# Side-chain swaps in a nanobody against a Ferruginibacter HPt domain

A helical glutamate stood out as a charged point on the largely hydrophobic site studied here, part of an HPt domain-containing protein from Ferruginibacter. All structures and effects on binding were computed, not measured.

Target sequence: MYEAPITIDLSYLYSLTGGDKTFEHMLLTSTVMEVDIMVSGLKAAWESEEPAGIRKYAHSLVSVSAIAGMQQVEGWSRIIDQDFADGKFHPELTELVDNIIASWPAAKSQLEAVIADATSEAGISD

Starting nanobody sequence: QVQLQESGGGLVQAGGSLRLSCAASGSSYRILLGGWYRQAPGKQREFVAISSSVKTEYAGSVKGRFTISRDNAKNTVYLQMNSLEPEDTAVYYCNVVWGAGRYWGQGTQVTVSA

Co-folded model of the target and the binder:
């Protein structure tokens, strides 16, 4: 089911980078890659009904989504990580997990656009 | 609490080598970015090297001579500095993004004598 796009607020990320354009580019690119990995891992763990995997990826998503400025994903991930820590599979988490997974493609595209603009401004080459 | 332990600095003659280490402790998260900056007397702090899981970047002045690496099992970032020159003399600062925070080491002095 398609979810409405989440809001991305990069003010925290920019507070970490402090105007250092090389650091900013590295942080943005690495954060996008890590979220991509964590969302894929969460999806796989959910499909396998593996509680440890579900919590592992939700735990990791808390920090990387905070850096990425995805407060809604951070919040959903925190609930999974903290409020359902009994080692059991919780089907009632379906909405939270679906929200995280469904929101990422559009959020990724937004972050990739930010990266493209930062690359042009910084003059960074591979 | 997150703590960074830097080591490996010191005095070396030009042409020599040093290996800096920066070990992070106090969290279950992995290092997202690990890097090194340096500050020579009377100068602004400058970028040296930075590494993530997907990319490594170097300042032009050190490319080919310095190598950044990581040991994720030990939460440690390394800087191998070869072919050192007097112009490399500076306080070197480890910098990591770990969990949702950015942390700096205390600095380690590297002095390269002619």
């Amino acid at each position: 089911m398609y979810e409405a796009p989440i809001t991305i607020d990069l003010s925290y990320l920019y507070s970490l980078t402090g105007g250092d354009k090389t650091f900013e580019h590295m942080l943005l690119t690495s954060t996008v890659m890590e979220v991509d990995i964590m969302v894929s891992g969460l999806k796989a763990a959910w499909e396998s009904e593996e509680p440890a995997g579900i919590r592992k990826y939700a735990h990791s998503l808390v920090s990387v989504s905070a850096i990425a400025g995805m407060q809604q994903v951070e919040g959903w991930s925190r609930i999974i990580d903290q409020d359902f820590a009994d080692g059991k599979f919780h089907p009632e988490l379906t909405e939270l997990v679906d929200n995280i997974i469904a929101s990422w493609p559009a959020a990724k595209s937004q972050l990739e656009a930010v990266i493209a603009d930062a690359t042009s401004e910084a003059g960074i080459s591979d | 609490q997150v703590q960074l332990q830097e080591s490996g600095g010191g005095l070396v003659q030009a042409g020599g080598s040093l290996r800096l280490s920066c070990a992070a402790s106090g969290s279950s998260y992995r290092i997202l970015l690990g890097g090194w900056y340096r500050q020579a007397p009377g100068k602004q702090r400058e970028f040296v090297a930075i590494s993530s899981s997907v990319k490594t970047e170097y300042a032009g002045s050190v490319k080919g001579r310095f190598t950044i690496s990581r040991d994720n099992a030990k939460n440690t970032v390394y800087l191998q500095m070869n072919s050192l020159e007097p112009e490399d003399t500076a306080v070197y600062y480890c910098n990591v993004v770990w969990g949702a925070g950015r942390y700096w080491g205390q600095g380690t002095q590297v002095t390269v004598s002619a």

Numbering ran sequentially along each chain, without an antibody scheme. Each candidate was built on the running best, initially the starting nanobody, and its swaps were discarded unless stated otherwise. All swaps were in the binder.

## Leu32 to Asp, Lys55 to Gln, Arg102 to Asn

With these swaps, the binder was predicted to rank far below the running best. No reliable pose emerged. Previously, CDR1's Leu32 had rested against target Ser30 and Glu34, CDR2's Lys55 against target Met26, and CDR3's Arg102 against target Leu16 and Phe23. Placing aspartate beside a glutamate may have caused repulsion.

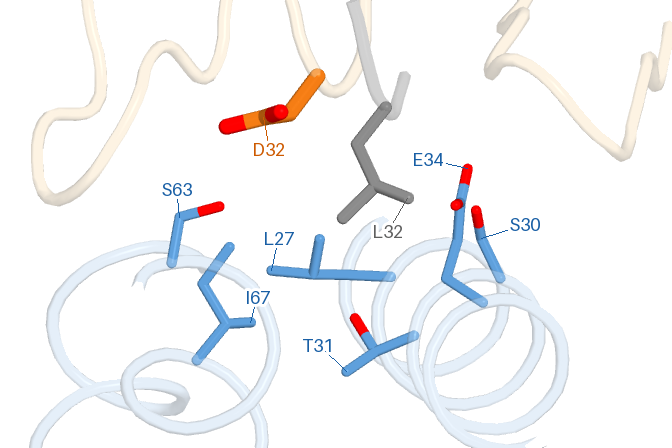
Leu32 to Asp near target Ser30 and Glu34, with the old side chain gray, the new one orange and target residues blue. Here and below, any dashes link polar atoms that lie close in one sampled model; the text follows the consensus of the predictions, so the two can differ.

## Tyr29 to Thr, Lys55 to His

This variant was expected to bind about as well as the running best. In CDR1, Tyr29 had leaned on target His59 and Ser63, whereas threonine only grazed Ser63, and binder Ser28 lost its hydrogen bond to His59. Histidine preserved the contact with target Met26. The His59 contacts thus seemed dispensable.

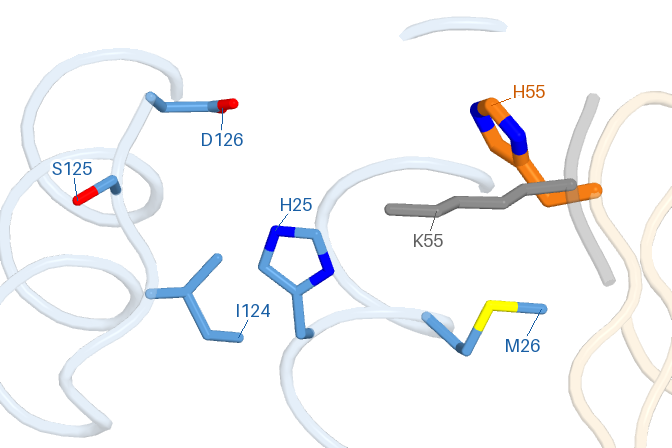
Lys55 to His beside target Met26 and Asp126.

## Tyr29 to Gln, Leu33 to Tyr

The computed binding call was a large loss. Gln29 merely brushed target Ser63. CDR1's Leu33 had nestled among target Phe23, Met26 and Leu27; tyrosine kept Leu27 but shifted toward target Ser30 and hydrogen-bonded to Thr31. Binder Arg30 lost its salt bridge to target Glu34. The new polar bonds apparently could not replace these interactions.

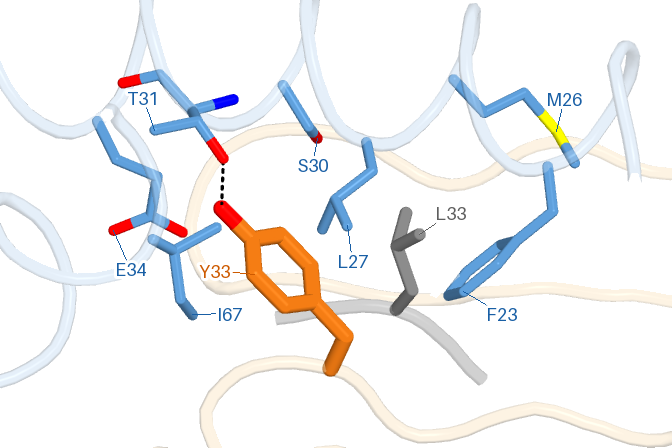
Leu33 to Tyr among target Phe23, Met26, Leu27 and Thr31.

## Leu32 to His, Ser51 to Arg, Ser52 to Pro

These swaps were predicted to reduce affinity sharply. His32 kept leucine's contacts and added a hydrogen bond to target Thr31. In CDR2, where both serines had skimmed target Met26, Arg51 found no lasting partner and Pro52 settled against it. Binder Leu33 and Lys55 lost Met26, perhaps because proline reshaped the loop.

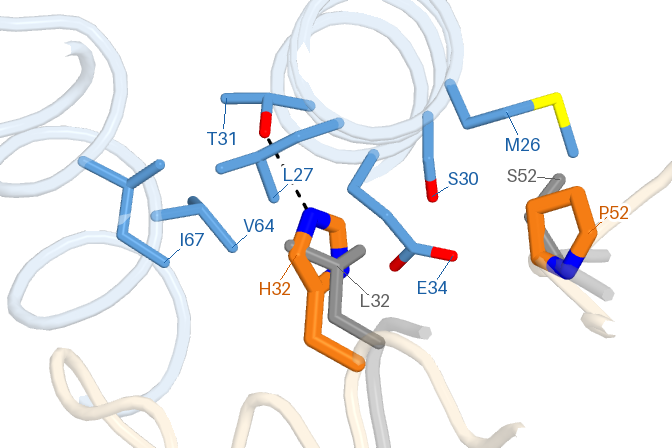
Leu32 to His and Ser52 to Pro near target Met26, Thr31 and Glu34.

## Thr56 to His, Arg102 to Glu

Per the model, binding moved steeply downward. CDR2's His56 gave up threonine's faint touch on target Met26. Glu102 still met target Leu16 but lacked arginine's hydrogen bond to its backbone and the contact with target Phe23. The pose shifted, breaking the Glu34 salt bridge. An acid plausibly suited the neighborhood of target Asp20 poorly.

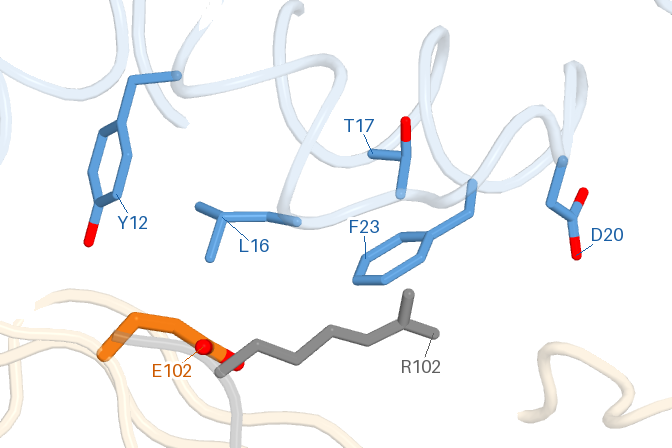
Arg102 to Glu near target Leu16, Asp20 and Phe23.

## Ser28 to Gln, Lys55 to Trp, Val97 to Tyr

With these swaps, the binder was expected to fall far below the running best. It could not be placed with confidence. The original residues had engaged, respectively, target His59, Met26, and the Phe23 and Leu27 pair. Tyrosine may have overfilled the space that valine occupied in CDR3, although all three replacements added bulk.

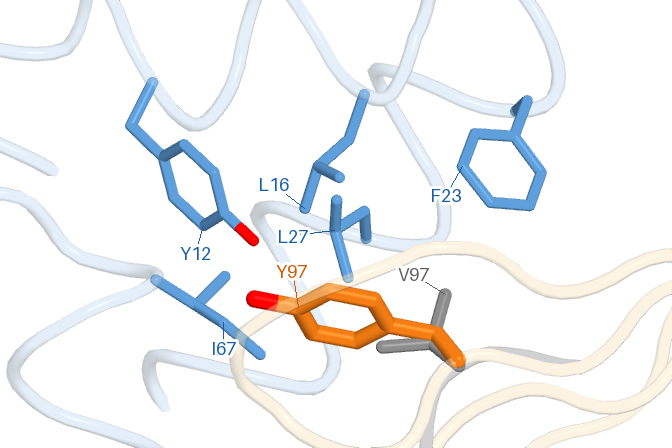
Val97 to Tyr, laid onto the earlier design's pose, near target Phe23 and Leu27.

## Arg30 to Ile, Ser53 to Arg

This variant was predicted to bind more avidly than the running best. In CDR1, Ile30 traded the salt bridge with target Glu34 for nonpolar contact with that residue, Met38 and Val64. In CDR2, Arg53 replaced serine's hydrogen bond to Glu34 with a salt bridge and lay along target Ile37. Keeping a charge pair while extending hydrophobic contact probably helped. Both swaps were carried forward.

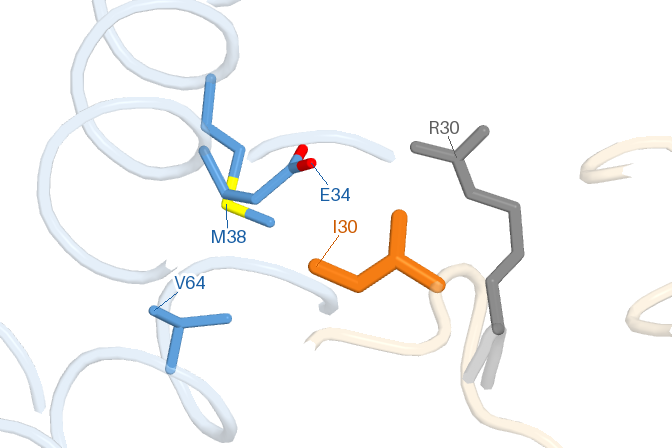
Arg30 to Ile beside target Glu34, Met38 and Val64.

## Leu33 to Glu, Ser52 to Pro

The modelled call for this pair was a heavy loss. No dependable pose was found. Glutamate would have put a charge where leucine met target Phe23, Met26 and Leu27, a probable desolvation cost, although proline may also have contributed.

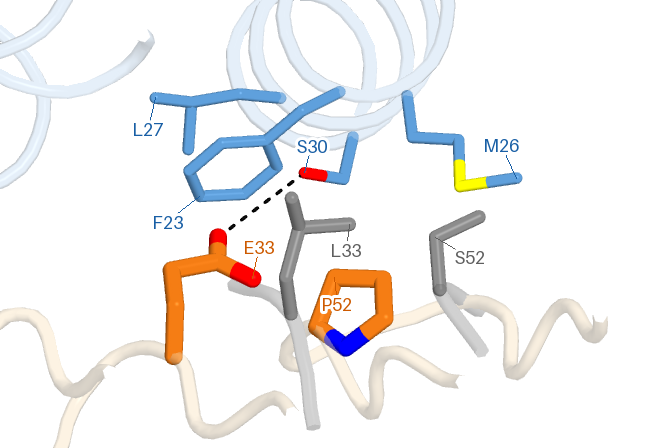
Leu33 to Glu and Ser52 to Pro near target Phe23, Met26, Leu27 and Ser30.

## Tyr29 to Lys, Ile50 to Leu, Arg102 to Tyr

The combination was predicted to reduce affinity. Lys29 left target His59 without finding another stable partner. In CDR2, Leu50 added target Thr22 to isoleucine's Phe23 and Met26 contacts. Tyr102 lay against target Leu16 and Phe23 but lacked arginine's hydrogen bond to the Leu16 backbone, a possible cause of the decline.

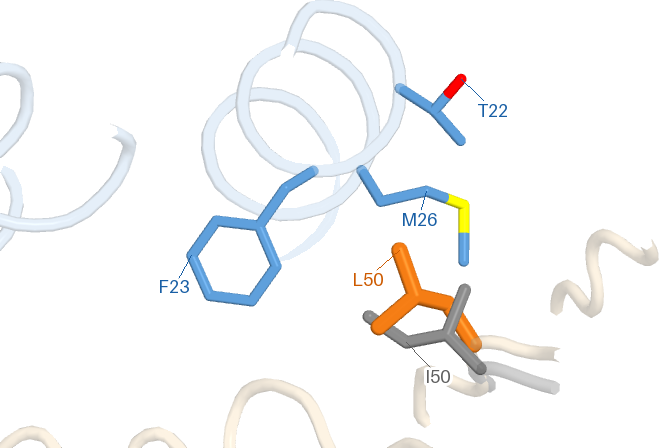
Ile50 to Leu beside target Thr22, Phe23 and Met26.

## Tyr29 to Ser, Ile50 to Leu

Per the model, binding moved upward. Ser29 relinquished target His59 and only skimmed Ser63, while Leu50 retained target Phe23 and Met26. In the framework, Tyr37 regained a hydrogen bond to target Asp20, and Phe47 its contact with target Thr22. Both had also returned in the preceding candidate, whose decline therefore pointed to Lys29 or Tyr102. Ser29 and Leu50 were carried forward.

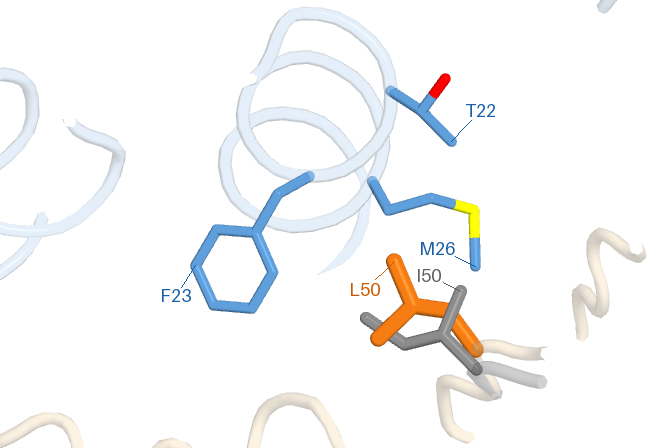
Ile50 to Leu near target Thr22, Phe23 and Met26.

## Leu33 to Ile, Ser52 to Asn, Glu57 to Thr

With these swaps, the binder was predicted to rank alongside the running best. Ile33 kept leucine's hydrophobic partners. Asn52 reached farther than serine, meeting target Met26 and Met33 and hydrogen-bonding to target Ser30. CDR2's Thr57 loosened glutamate's hold on Met26. Binder Leu32 lost target Leu27, Ile67 and a backbone hydrogen bond to Ser30, perhaps offsetting the new contacts.

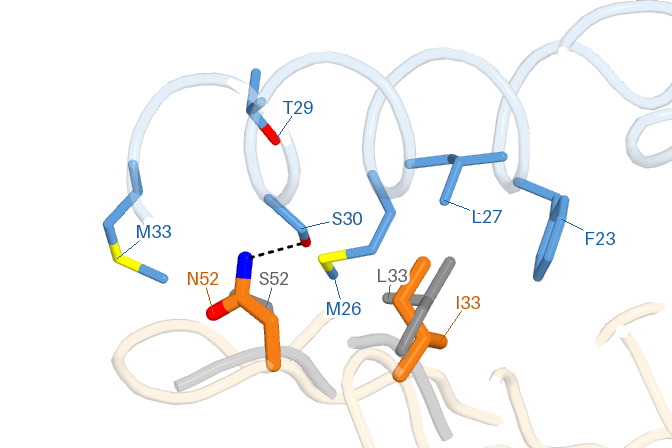
Leu33 to Ile and Ser52 to Asn near target Met26, Ser30 and Met33.

## Leu33 to Ile, Ser52 to Asn

This variant was expected to bind about as well as the running best. Both residues made the same contacts as in the preceding candidate, Leu32 again loosened, and binder Ile30 left target Glu34. Glutamate versus threonine at binder position 57 evidently mattered little.

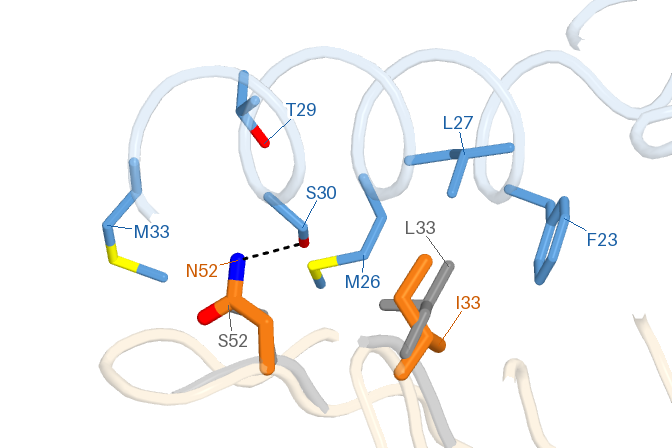
Leu33 to Ile and Ser52 to Asn beside target Phe23, Leu27 and Ser30.

## Ile30 to Arg, Leu33 to Ile, Ser52 to Asn

The computed binding call was a gain. Arg30 restored its salt bridge to target Glu34, Ile33 additionally reached target Ser30, and Asn52 hydrogen-bonded to that serine. Binder Arg102 gained a salt bridge to target Asp20. Only Arg30 distinguished this candidate from the preceding one, so it earned the credit in this background, probably through charge pairing. All three swaps were carried forward.

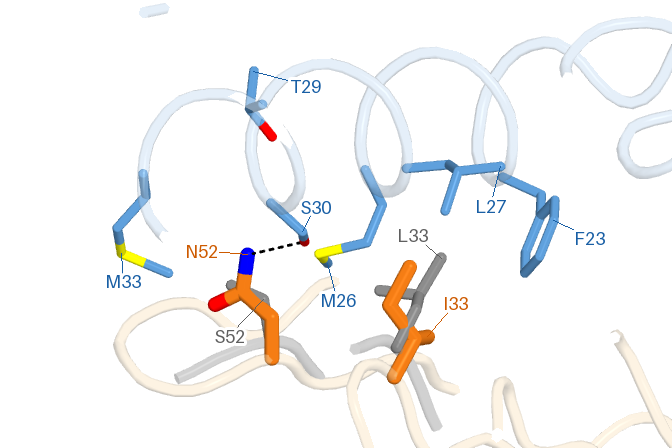
Leu33 to Ile and Ser52 to Asn among target Phe23, Met26, Leu27 and Ser30.

## Leu32 to Ile, Leu50 to Val

These swaps were predicted to weaken affinity. Ile32 kept target Glu34 but lost target Ser30, and the shorter Val50 no longer reached target Thr22. The salt bridge to target Asp20 also disappeared. Side chains branching close to the backbone may have lacked leucine's reach.

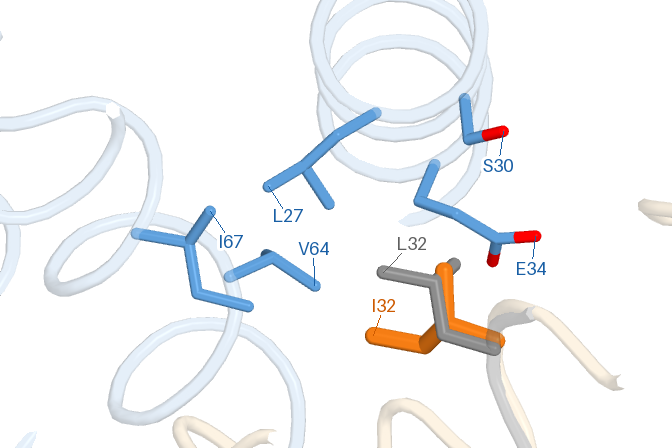
Leu32 to Ile near target Ser30 and Glu34.

## Val97 to Leu, Ala100 to Thr

Per the model, binding moved downward. Leu97 exchanged target Phe23 and Leu27 for Ile67. Also in CDR3, Thr100 kept alanine's backbone hydrogen bond to target Tyr12 and contact with Ser63, and added Ile67. Leaving Phe23 and Leu27 seemed the likelier cost.

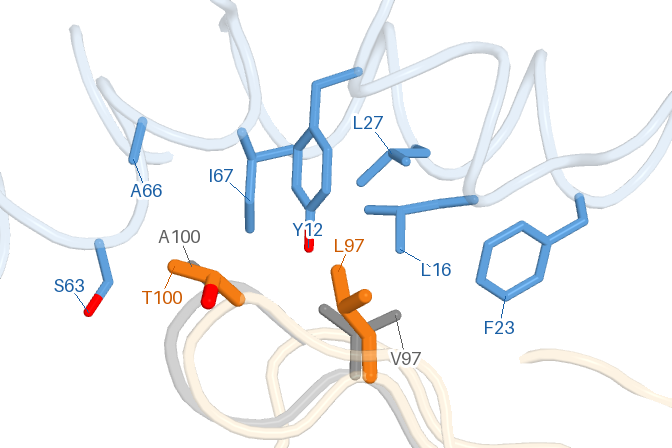
Val97 to Leu and Ala100 to Thr near target Tyr12, Phe23, Leu27 and Ile67.

## Leu50 to Ile, Gly99 to Arg

With this pair, the binder was expected to rank far below the running best. Ile50 lost target Thr22, and binder Glu57 lost target Met26. In CDR3, Gly99 had grazed target Ser63 and Ile67, and arginine only brushed Ser63. These small contact changes did not explain so large a drop.

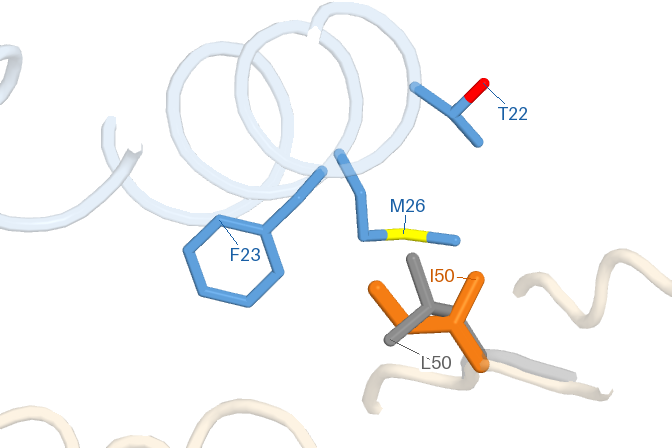
Leu50 to Ile facing target Thr22, Phe23 and Met26.

## Arg30 to Lys, Gly99 to Lys

This variant was predicted to bind less avidly than the running best. Lys30 preserved the salt bridge to target Glu34, and Lys99 only grazed target Ser63. The contacts offered little explanation, though the loop may have needed glycine's flexibility.

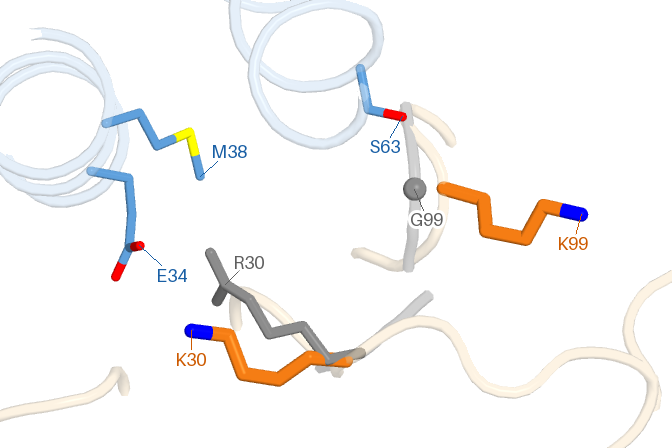
Arg30 to Lys and Gly99 to Lys near target Glu34, Met38 and Ser63.

## Asn52 to Thr, Val54 to Lys, Gly99 to Ser

The modelled binding call was a large loss. Thr52 touched target Ser30 but lost asparagine's hydrogen bond to it and the contact with target Met26. CDR2's Lys54 replaced valine against target Met33, putting a charge near a nonpolar residue, while Ser99 skimmed target Ser63. Any of the three could have contributed.

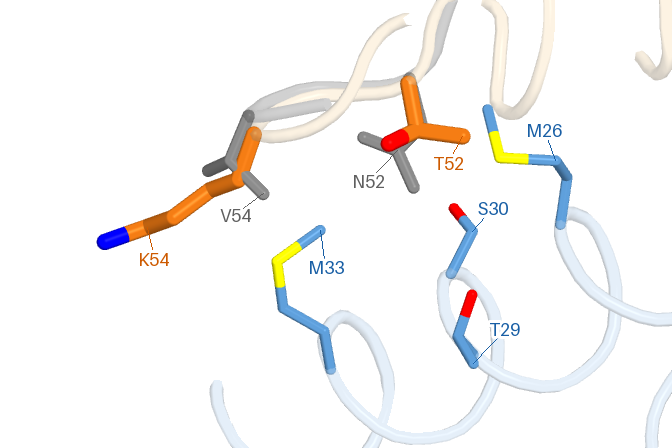
Asn52 to Thr and Val54 to Lys near target Met26, Ser30 and Met33.

## The final design and the target's preferences

The best design carried Tyr29 to Ser, Leu33 to Ile, Ile50 to Leu, Ser52 to Asn and Ser53 to Arg. It was predicted to bind far better than the starting nanobody, with a confidently modelled interface.

Final sequence: QVQLQESGGGLVQAGGSLRLSCAASGSSSRILIGGWYRQAPGKQREFVALSNRVKTEYAGSVKGRFTISRDNAKNTVYLQMNSLEPEDTAVYYCNVVWGAGRYWGQGTQVTVSA

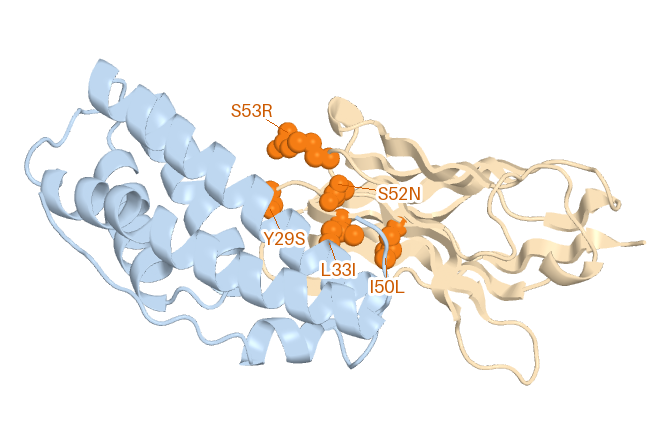
The whole final complex, with the target pale blue, the binder pale orange and side chains that differ from the start as orange spheres.

The predictions favored fitted aliphatic side chains over the target's Phe23, Met26 and Leu27: isoleucine or leucine at binder position 33, leucine at 50 and valine at 97. Binder Leu32 covered target Ser30 and Glu34, binder Val54 met target Met33, and binder Asn52 hydrogen-bonded to target Ser30. Around this core they favored positive charge, with binder Arg30 and Arg53 pairing with target Glu34, and binder Arg102 engaging target Asp20 and the Leu16 backbone. Binder Tyr37 and Ala100 added hydrogen bonds to target Asp20 and Tyr12, whereas binder positions 29, 55 and 57 tolerated some change.

The predictions disfavored acids at binder positions 32, 33 and 102, tyrosine at 33, larger residues at 97, proline at 52 and any tested replacement of Gly99. Because these swaps always came with others, each warning remained an inference.